A nanobody against a VOC family protein

The target is a VOC family protein from unclassified Methanomassiliicoccales, possibly a single domain of it: MDKVRAFDIPVDDMERAKNFYRSVFGWKIIPVPGSGGDFHAANTAPVDENGEVMIPGAINGGFYKRGTHGLEGTFLEIEVESVDECLKRVVSEGGEIIRPKNPILDIAFFSVVRDSEGNVLGLWENIEG

The starting nanobody, numbered sequentially along its chain, is: EVQLVESGGGLVQAGGSLRLSCAASGFTLSDFPTYWYRQAPGKEREWVAAISSDGSTKYADSVKGRFTISRDNSKNTVYLQMNSLKPEDTAVYYCNVRVVPSILGPYDYWGQGTQVTVSS

The two are predicted to dock like this:
């Protein structure tokens, strides 16, 4: 069973979004260095020394500038055993590949897809290491 | 500009001590976990210690009880206190901050490293 790993929320005005989510939900929102302010980490729960979410069932995510890579909406990231095999099933079941398999550093592969309903999803495969 | 700069390395006799520093600029270290790694000649880079944003620490078995990682937020600096040094600790030591909140925002920051040489 593949789990939800993260979320991505688009913003038009980063400061306005930060104020909203801090005030309404108490989230910790942190600019990611080197992003020019266009991406922020959004923590709903603390992370440990390995960067893993410490509260069972909680997920963390990010705020991204709307339009990045053509992406416009809030989407979930699904952790899968194999991006390659998952993409075959996505296409077979009426989905579509938006961004093909690519590496994230030396820790993961990712892809972006559209489900049968037109919703965007991210896929994440850990690299065993 | 984001930078991590290590310092404090040098030549030391076995049984001695060194304190390494990793000074950050362009961001706040306490917002992310910080790691120390080391790489001996001809070996793979290995993890040594970590300090989380809340201050929790973790160590590799090979250095437990001898090394202490700490952070001074007022100086935006992480330290590695290395005691009871052994020749096997000889390596280039790197500090690292890795930020991967989602598929859209991965980034990996490394310093240039500082050489530690432990003579017998």
């Amino acid at each position: 069973m593949d789990k939800v790993r993260a979320f991505d929320i688009p913003v038009d005005d980063m400061e306005r979004a930060k104020n909203f989510y801090r005030s309404v939900f108490g989230w910790k929102i942190i600019p990611v260095p080197g992003s020019g302010g266009d991406f922020h980490a959004a923590n709903t729960a603390p992370v440990d020394e390995n960067g893993e979410v410490m509260i069972p069932g909680a997920i963390n995510g990010g705020f991204y500038k709307r339009g990045t890579h053509g992406l416009e909406g809030t989407f979930l990231e699904i952790e899968v055993e194999s991006v390659d095999e998952c993409l075959k099933r996505v296409v077979s079941e009426g989905g579509e590949i938006i961004r093909p398999k690519n590496p994230i550093l030396d820790i993961a592969f990712f892809s972006v897809v559209r489900d049968s309903e037109g919703n965007v999803l991210g896929l994440w495969e850990n690299i065993e290491g | 500009e984001v930078q991590l700069v290590e310092s404090g390395g040098g030549l030391v006799q076995a049984g001695g001590s060194l304190r390494l520093s990793c000074a950050a600029s362009g961001f706040t270290l306490s917002d992310f976990p910080t790691y120390w790694y080391r790489q001996a000649p001809g070996k793979e880079r290995e993890w040594v210690a970590a300090i989380s944003s809340d201050g929790s620490t973790k160590y590799a078995d090979s250095v437990k009880g001898r090394f202490t990682i700490s952070r001074d937020n007022s100086k935006n600096t992480v330290y590695l206190q290395m005691n009871s040094l052994k020749p096997e600790d000889t390596a280039v030591y790197y500090c690292n901050v890795r930020v991967v909140p989602s598929i859209l925002g991965p980034y990996d920051y490394w310093g240039q490293g500082t050489q530690v040489t432990v003579s017998s």

All structures and binding effects described here are computed predictions, not experimental measurements.

The first variant has arginine in place of Ser52, in CDR2, and the predicted effect on binding is negative. Serine lies against Glu49 in a target loop. Arginine might seem a natural partner for that acid, but it yields no reliable pose, so the cause is unclear. The starting design remains the incumbent.

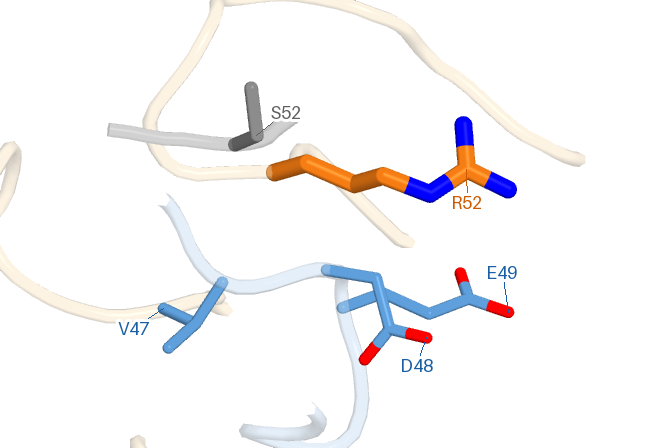
Arginine (orange) in place of Ser52 (gray), with target residues Val47, Asp48 and Glu49 (blue). In every panel, a dashed line is a polar contact in that particular model; only those that persist from model to model count as bonds in the text.

When arginine is introduced in place of Leu104, in CDR3, predicted binding declines sharply. Leucine packs against the target's Asp8, Phe39, Tyr64, Leu71 and Phe75. The variant cannot be placed with confidence, but these mostly hydrophobic surroundings probably suit a long, charged side chain poorly.

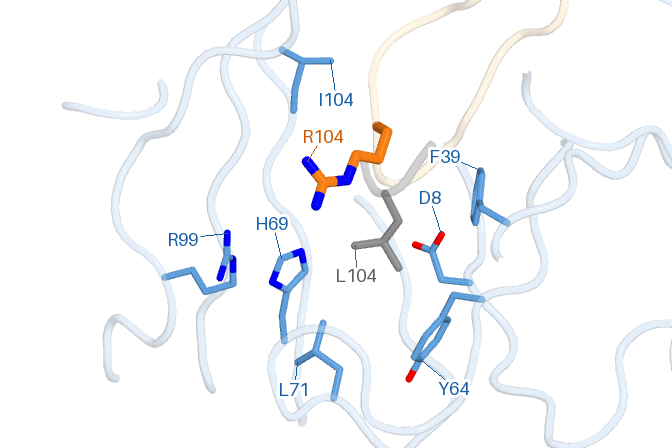
Arginine in place of Leu104, with the target's Asp8, Phe39, Tyr64 and Leu71.

The variant with asparagine in place of Ser102, also in CDR3, loses predicted affinity. The serine hydrogen-bonds to the target's Asp8. Asparagine can donate hydrogen bonds too, but its larger amide may not fit the same geometry; no dependable pose emerges to test this.

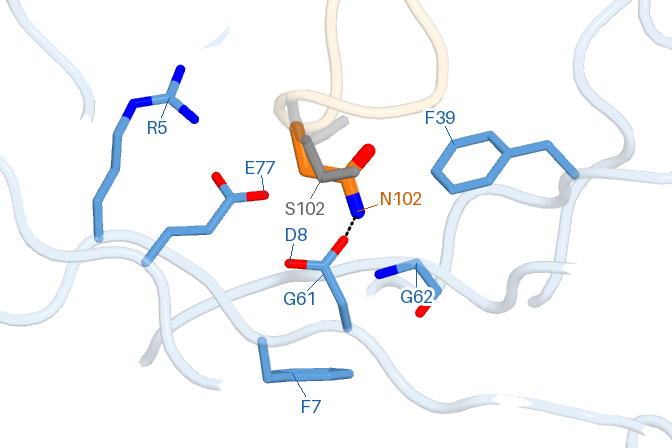
Asparagine in place of Ser102, with the target's Asp8, Phe39 and Glu77.

The computed verdict on isoleucine in place of Leu104 is reduced binding. The pose is again uncertain. Isoleucine matches leucine in size and hydrophobicity but branches nearer the backbone, which suggests that the target's aromatic pocket selects for shape as well.

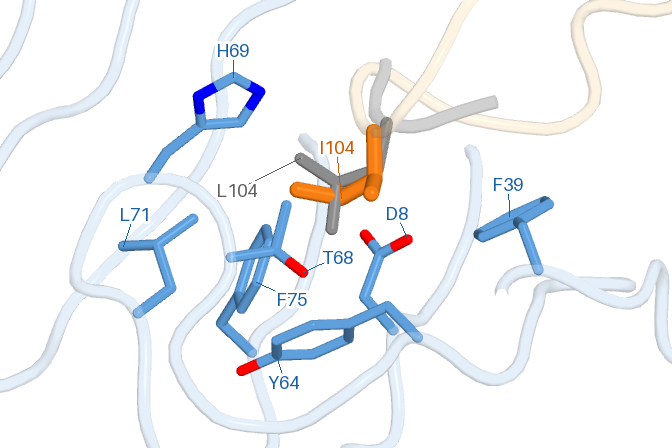
Isoleucine in place of Leu104, with the target's Phe39, Tyr64, Leu71 and Phe75.

The predicted effect of alanine in place of Gly105, in CDR3, is positive. Glycine only grazes the target's Val32 and Phe39, whereas the added methyl packs against both, plausibly filling a small hydrophobic gap. The binder's Arg98 and Pro101 also gain contacts with the target's Ile107 and Val32, respectively, while its Tyr109 loses a hydrogen bond to the backbone of target Gly34. This variant becomes the incumbent.

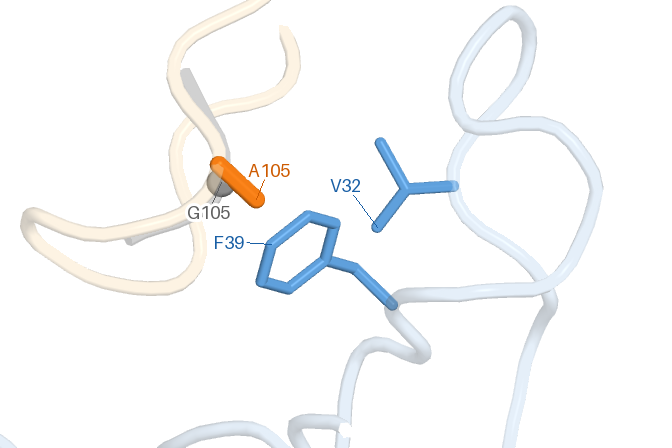
Alanine in place of Gly105, with the target's Val32 and Phe39.

With asparagine introduced in place of Asp31, in CDR1, predicted binding holds steady. Both side chains rest on the target's Ile30, but the neutral amide gives up a salt bridge to its Lys28. That ion pair apparently contributes little, and the replacement is not carried forward.

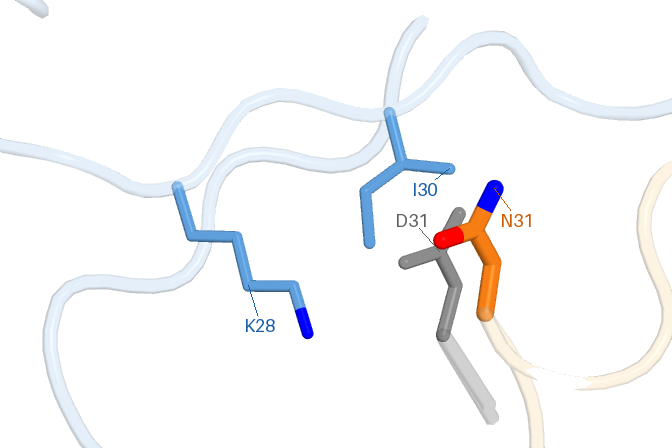
Asparagine in place of Asp31, with the target's Lys28 and Ile30.

The variant with alanine in place of Pro106, in CDR3, gains predicted affinity. Proline touches the target's Ile104 and Leu105, and alanine only Leu105, but the binder's Tyr109 recovers its hydrogen bond to target Gly34. Removing the proline ring may let the loop settle more comfortably. The new incumbent carries both alanines.

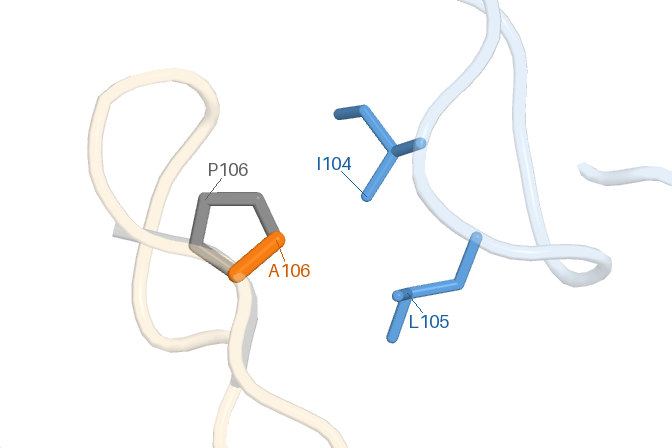
Alanine in place of Pro106, with the target's Ile104 and Leu105.

For phenylalanine in place of Gly26, in CDR1, the computed verdict is essentially unchanged binding. Neither residue makes lasting contact with the target, so the ring has nothing to pack against. The bond from binder Tyr109 to target Gly34 disappears at no evident cost, and the incumbent stands.

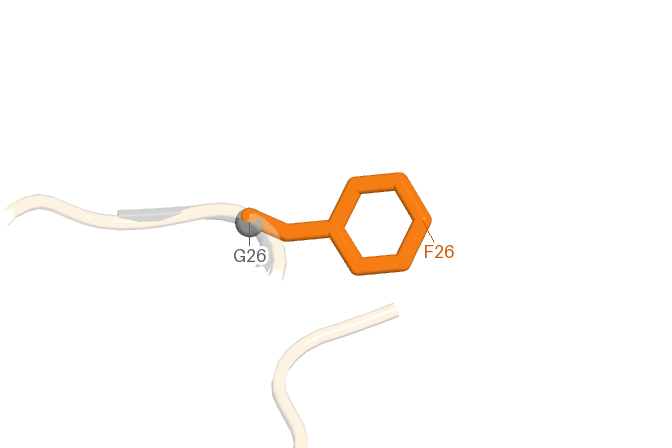
Phenylalanine in place of Gly26, with no target residue near enough to draw.

Methionine in place of Pro101, in CDR3, has a negative predicted effect. Proline packs against the target's Val32, Phe39 and Ala41, and methionine keeps only the latter two. The binder's Ser102 gains contact with target Phe39, while its Leu104 loses target Asp8. The compact, rigid ring probably helps shape this stretch of the loop.

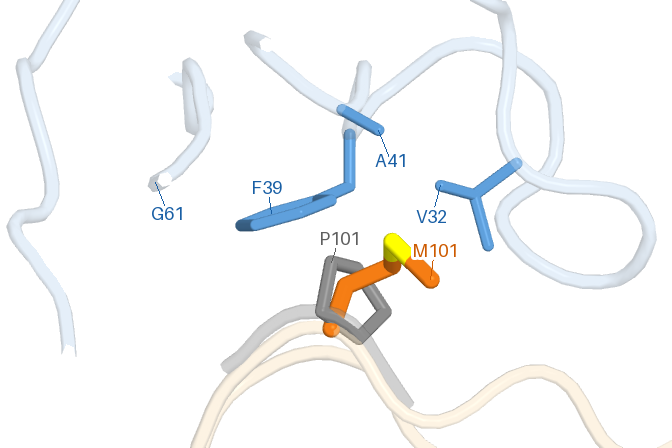
Methionine in place of Pro101, with the target's Val32, Phe39 and Ala41.

When proline is introduced in place of Ile103, in CDR3, predicted binding declines. Both residues pack against the target's Glu77, Ile104, Phe110 and Trp124, but proline has no amide hydrogen, and the backbone hydrogen bond to Glu77 is lost. This is a likely cause, although the binder's Arg98, Pro101 and Leu104 also shed contacts.

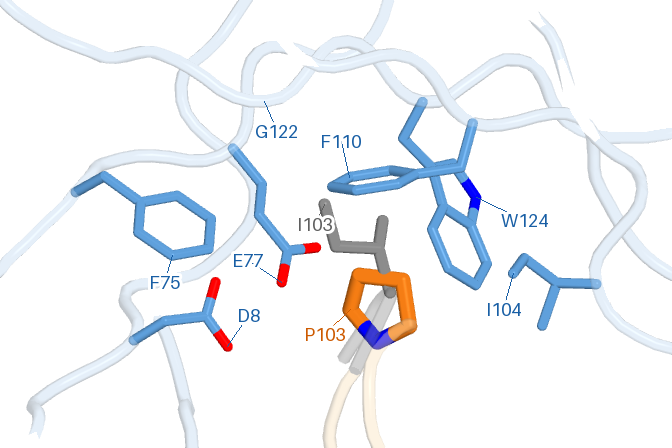
Proline in place of Ile103, with the target's Glu77, Ile104, Phe110 and Trp124.

The variant with valine in place of Ser102 loses predicted affinity. Valine packs against the target's Asp8, Gly61 and Glu77, but has no hydroxyl to bond with Asp8, and the binder's Pro101 and Leu104 lose contacts. Taken with the asparagine result, this suggests that the acidic site prefers a donor that is also small.

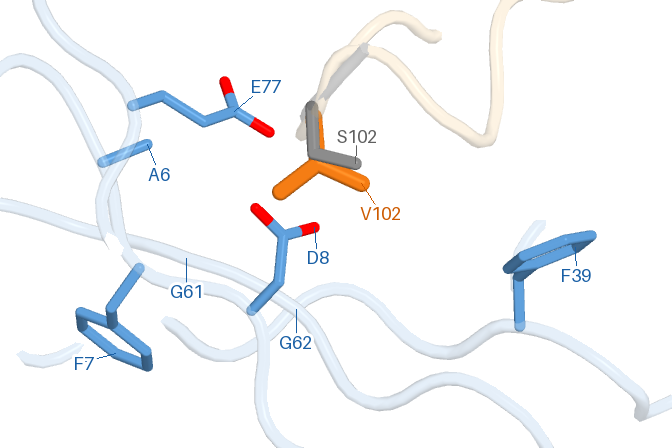
Valine in place of Ser102, with the target's Asp8, Gly61 and Glu77.

The computed verdict on lysine in place of Arg98, in CDR3, is reduced binding. Arginine forms a salt bridge with the target's Asp106 and lies against the flanking Leu105 and Ile107. Lysine keeps the charge but holds none of these contacts, so the reach and flat guanidinium group of arginine seem to matter.

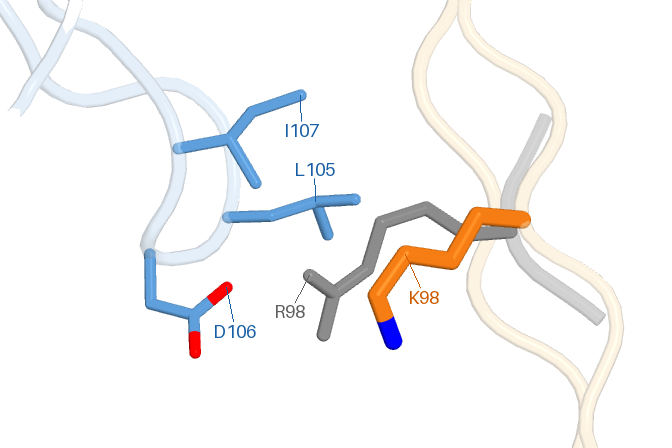
Lysine in place of Arg98, with the target's Leu105, Asp106 and Ile107.

The predicted effect of tyrosine in place of Ile103 is negative. Tyrosine keeps the backbone bond to the target's Glu77 and the packing on its Ile104, Phe110 and Trp124, and adds a hydrogen bond to its His69. It no longer packs on Glu77, and binder Arg98 leaves target Leu105 while binder Asp108 nears the like-charged target Asp106. The ring may be too bulky, though the contacts do not settle this.

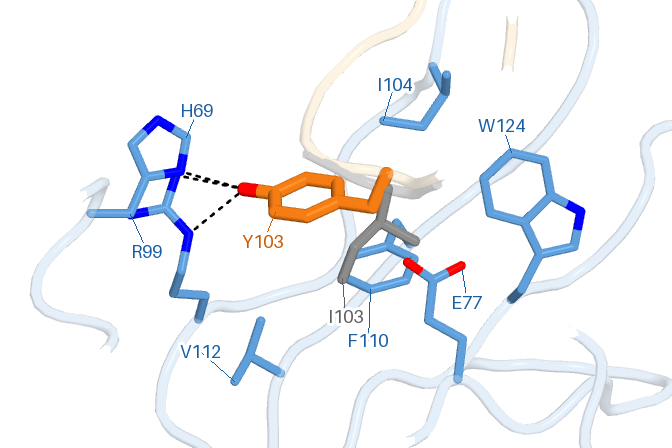
Tyrosine in place of Ile103, with the target's His69, Glu77, Phe110 and Trp124.

When arginine is introduced in place of Tyr35, in CDR1, predicted binding improves. Tyrosine hydrogen-bonds to the backbone of the target's Glu49, whereas arginine only brushes Glu49 and Asn50. Elsewhere, binder Lys58 gains a salt bridge to Glu49, and binder Tyr107 a hydrogen bond to the backbone of target Gly34. The benefit thus appears indirect, perhaps helped by positive charge near an acidic loop. This variant becomes the incumbent.

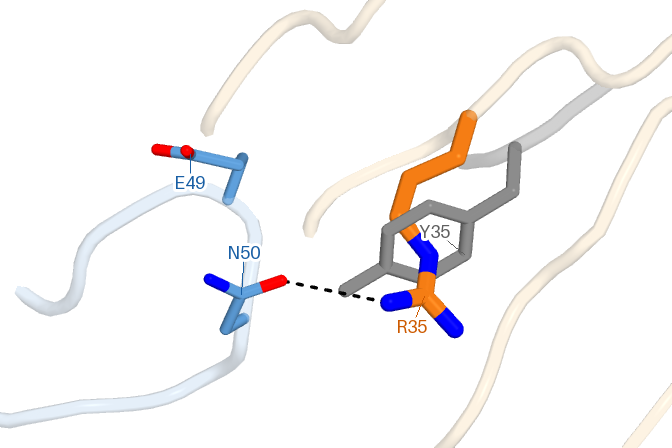
Arginine in place of Tyr35, with the target's Glu49 and Asn50.

The variant with alanine in place of Ile103 keeps its predicted affinity. Alanine stops packing on the target's Glu77 but retains the backbone bond to it, and still touches the target's Ile104, Phe110 and Trp124. The shifts at binder Arg98 and Asp108 seen with tyrosine recur, so they alone are unlikely to explain that earlier loss. A free backbone amide and modest size seem sufficient here. The incumbent keeps isoleucine.

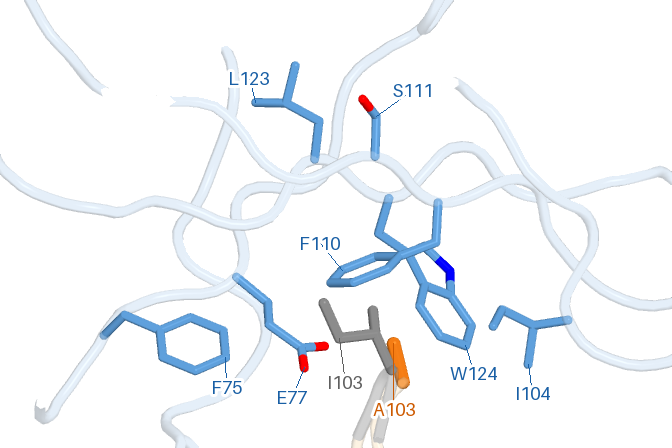
Alanine in place of Ile103, with the target's Glu77, Ile104, Phe110 and Trp124.

For methionine in place of Val99, in CDR3, the computed verdict is little change in binding. Methionine keeps valine's contact with the target's Val32 and reaches on to its Pro33. However, the binder's Phe32 and Tyr109 lose interactions with that proline, among other small shifts. Gains and losses appear to cancel, and valine stays.

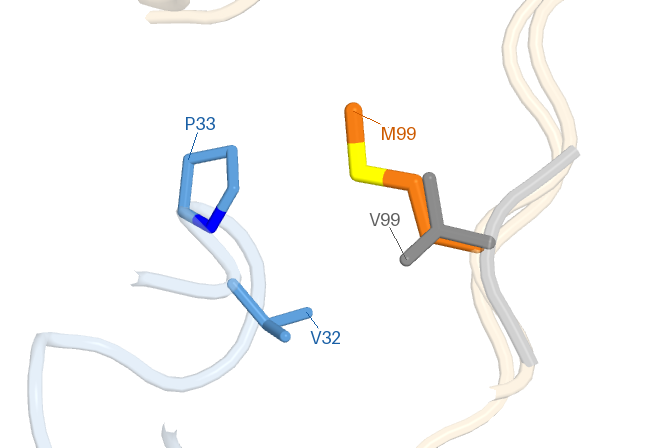
Methionine in place of Val99, with the target's Val32 and Pro33.

Tyrosine in place of Arg98 has a negative predicted effect. The ring still packs on the target's Ile107, but both the contact with its Leu105 and the salt bridge to its Asp106 are gone. As with lysine, the side chain apparently cannot supply ion pairing and packing together.

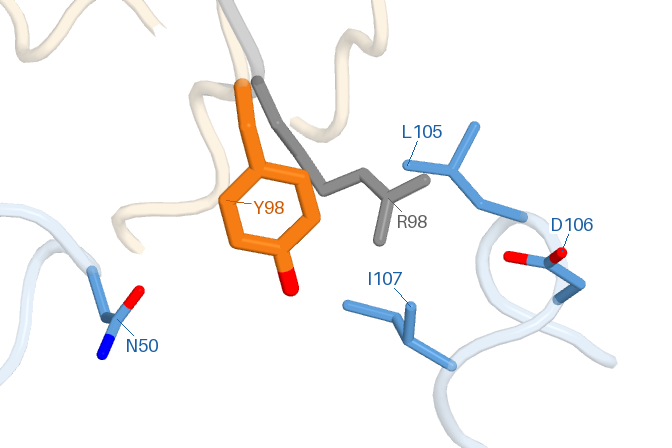
Tyrosine in place of Arg98, with the target's Leu105, Asp106 and Ile107.

With leucine introduced in place of Phe32, in CDR1, predicted binding holds steady. Phenylalanine spans the target's Ile30 and Pro33, while leucine reaches only Ile30. Binder Tyr107 loses its bond to target Gly34, but new contacts, including a salt bridge from binder Asp31 to target Lys28, may compensate. The replacement is not kept.

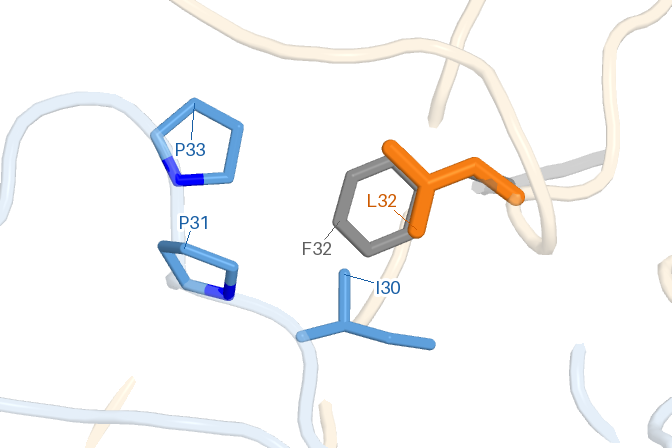
Leucine in place of Phe32, with the target's Ile30, Pro31 and Pro33.

The best design overall has arginine in place of Tyr35 and alanine in place of both Gly105 and Pro106. It is predicted to bind far better than the starting nanobody, with moderate confidence in the modelled interface.

Its sequence is: EVQLVESGGGLVQAGGSLRLSCAASGFTLSDFPTRWYRQAPGKEREWVAAISSDGSTKYADSVKGRFTISRDNSKNTVYLQMNSLKPEDTAVYYCNVRVVPSILAAYDYWGQGTQVTVSS

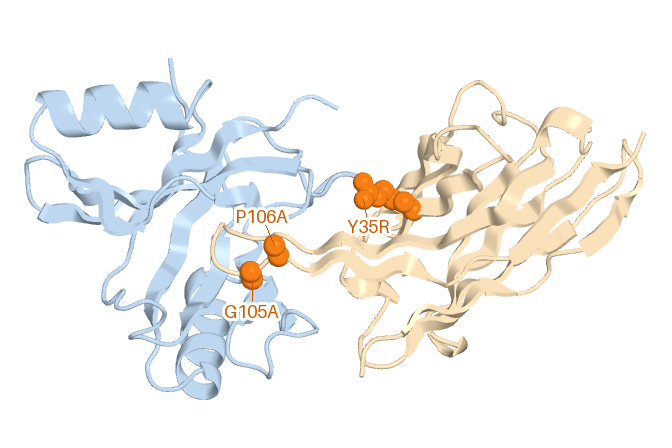
The final complex, with the target in pale blue, the binder in pale orange and the replaced side chains as orange spheres.

The predictions favor a binder whose CDR3 carries the interface. They favor arginine at 98 against the target's Asp106 and its hydrophobic neighbors, proline at 101 on the target's Val32, Phe39 and Ala41, and serine at 102 bonded to its Asp8. Position 103 needs a backbone amide free to bond with target Glu77, with a small or medium aliphatic side chain. Leucine is preferred at 104, in the pocket lined by the target's Phe39, Tyr64, Leu71 and Phe75, and alanine at 105 and 106.

Outside CDR3, the predictions favor arginine at 35 and an ion pair between binder Lys58 and target Glu49, while the replacements tried at binder positions 26, 31 and 32 make little difference. They weigh against arginine at 52, proline or tyrosine at 103, and above all arginine at 104. Even conservative exchanges, such as lysine at 98 or isoleucine at 104, are expected to cost affinity.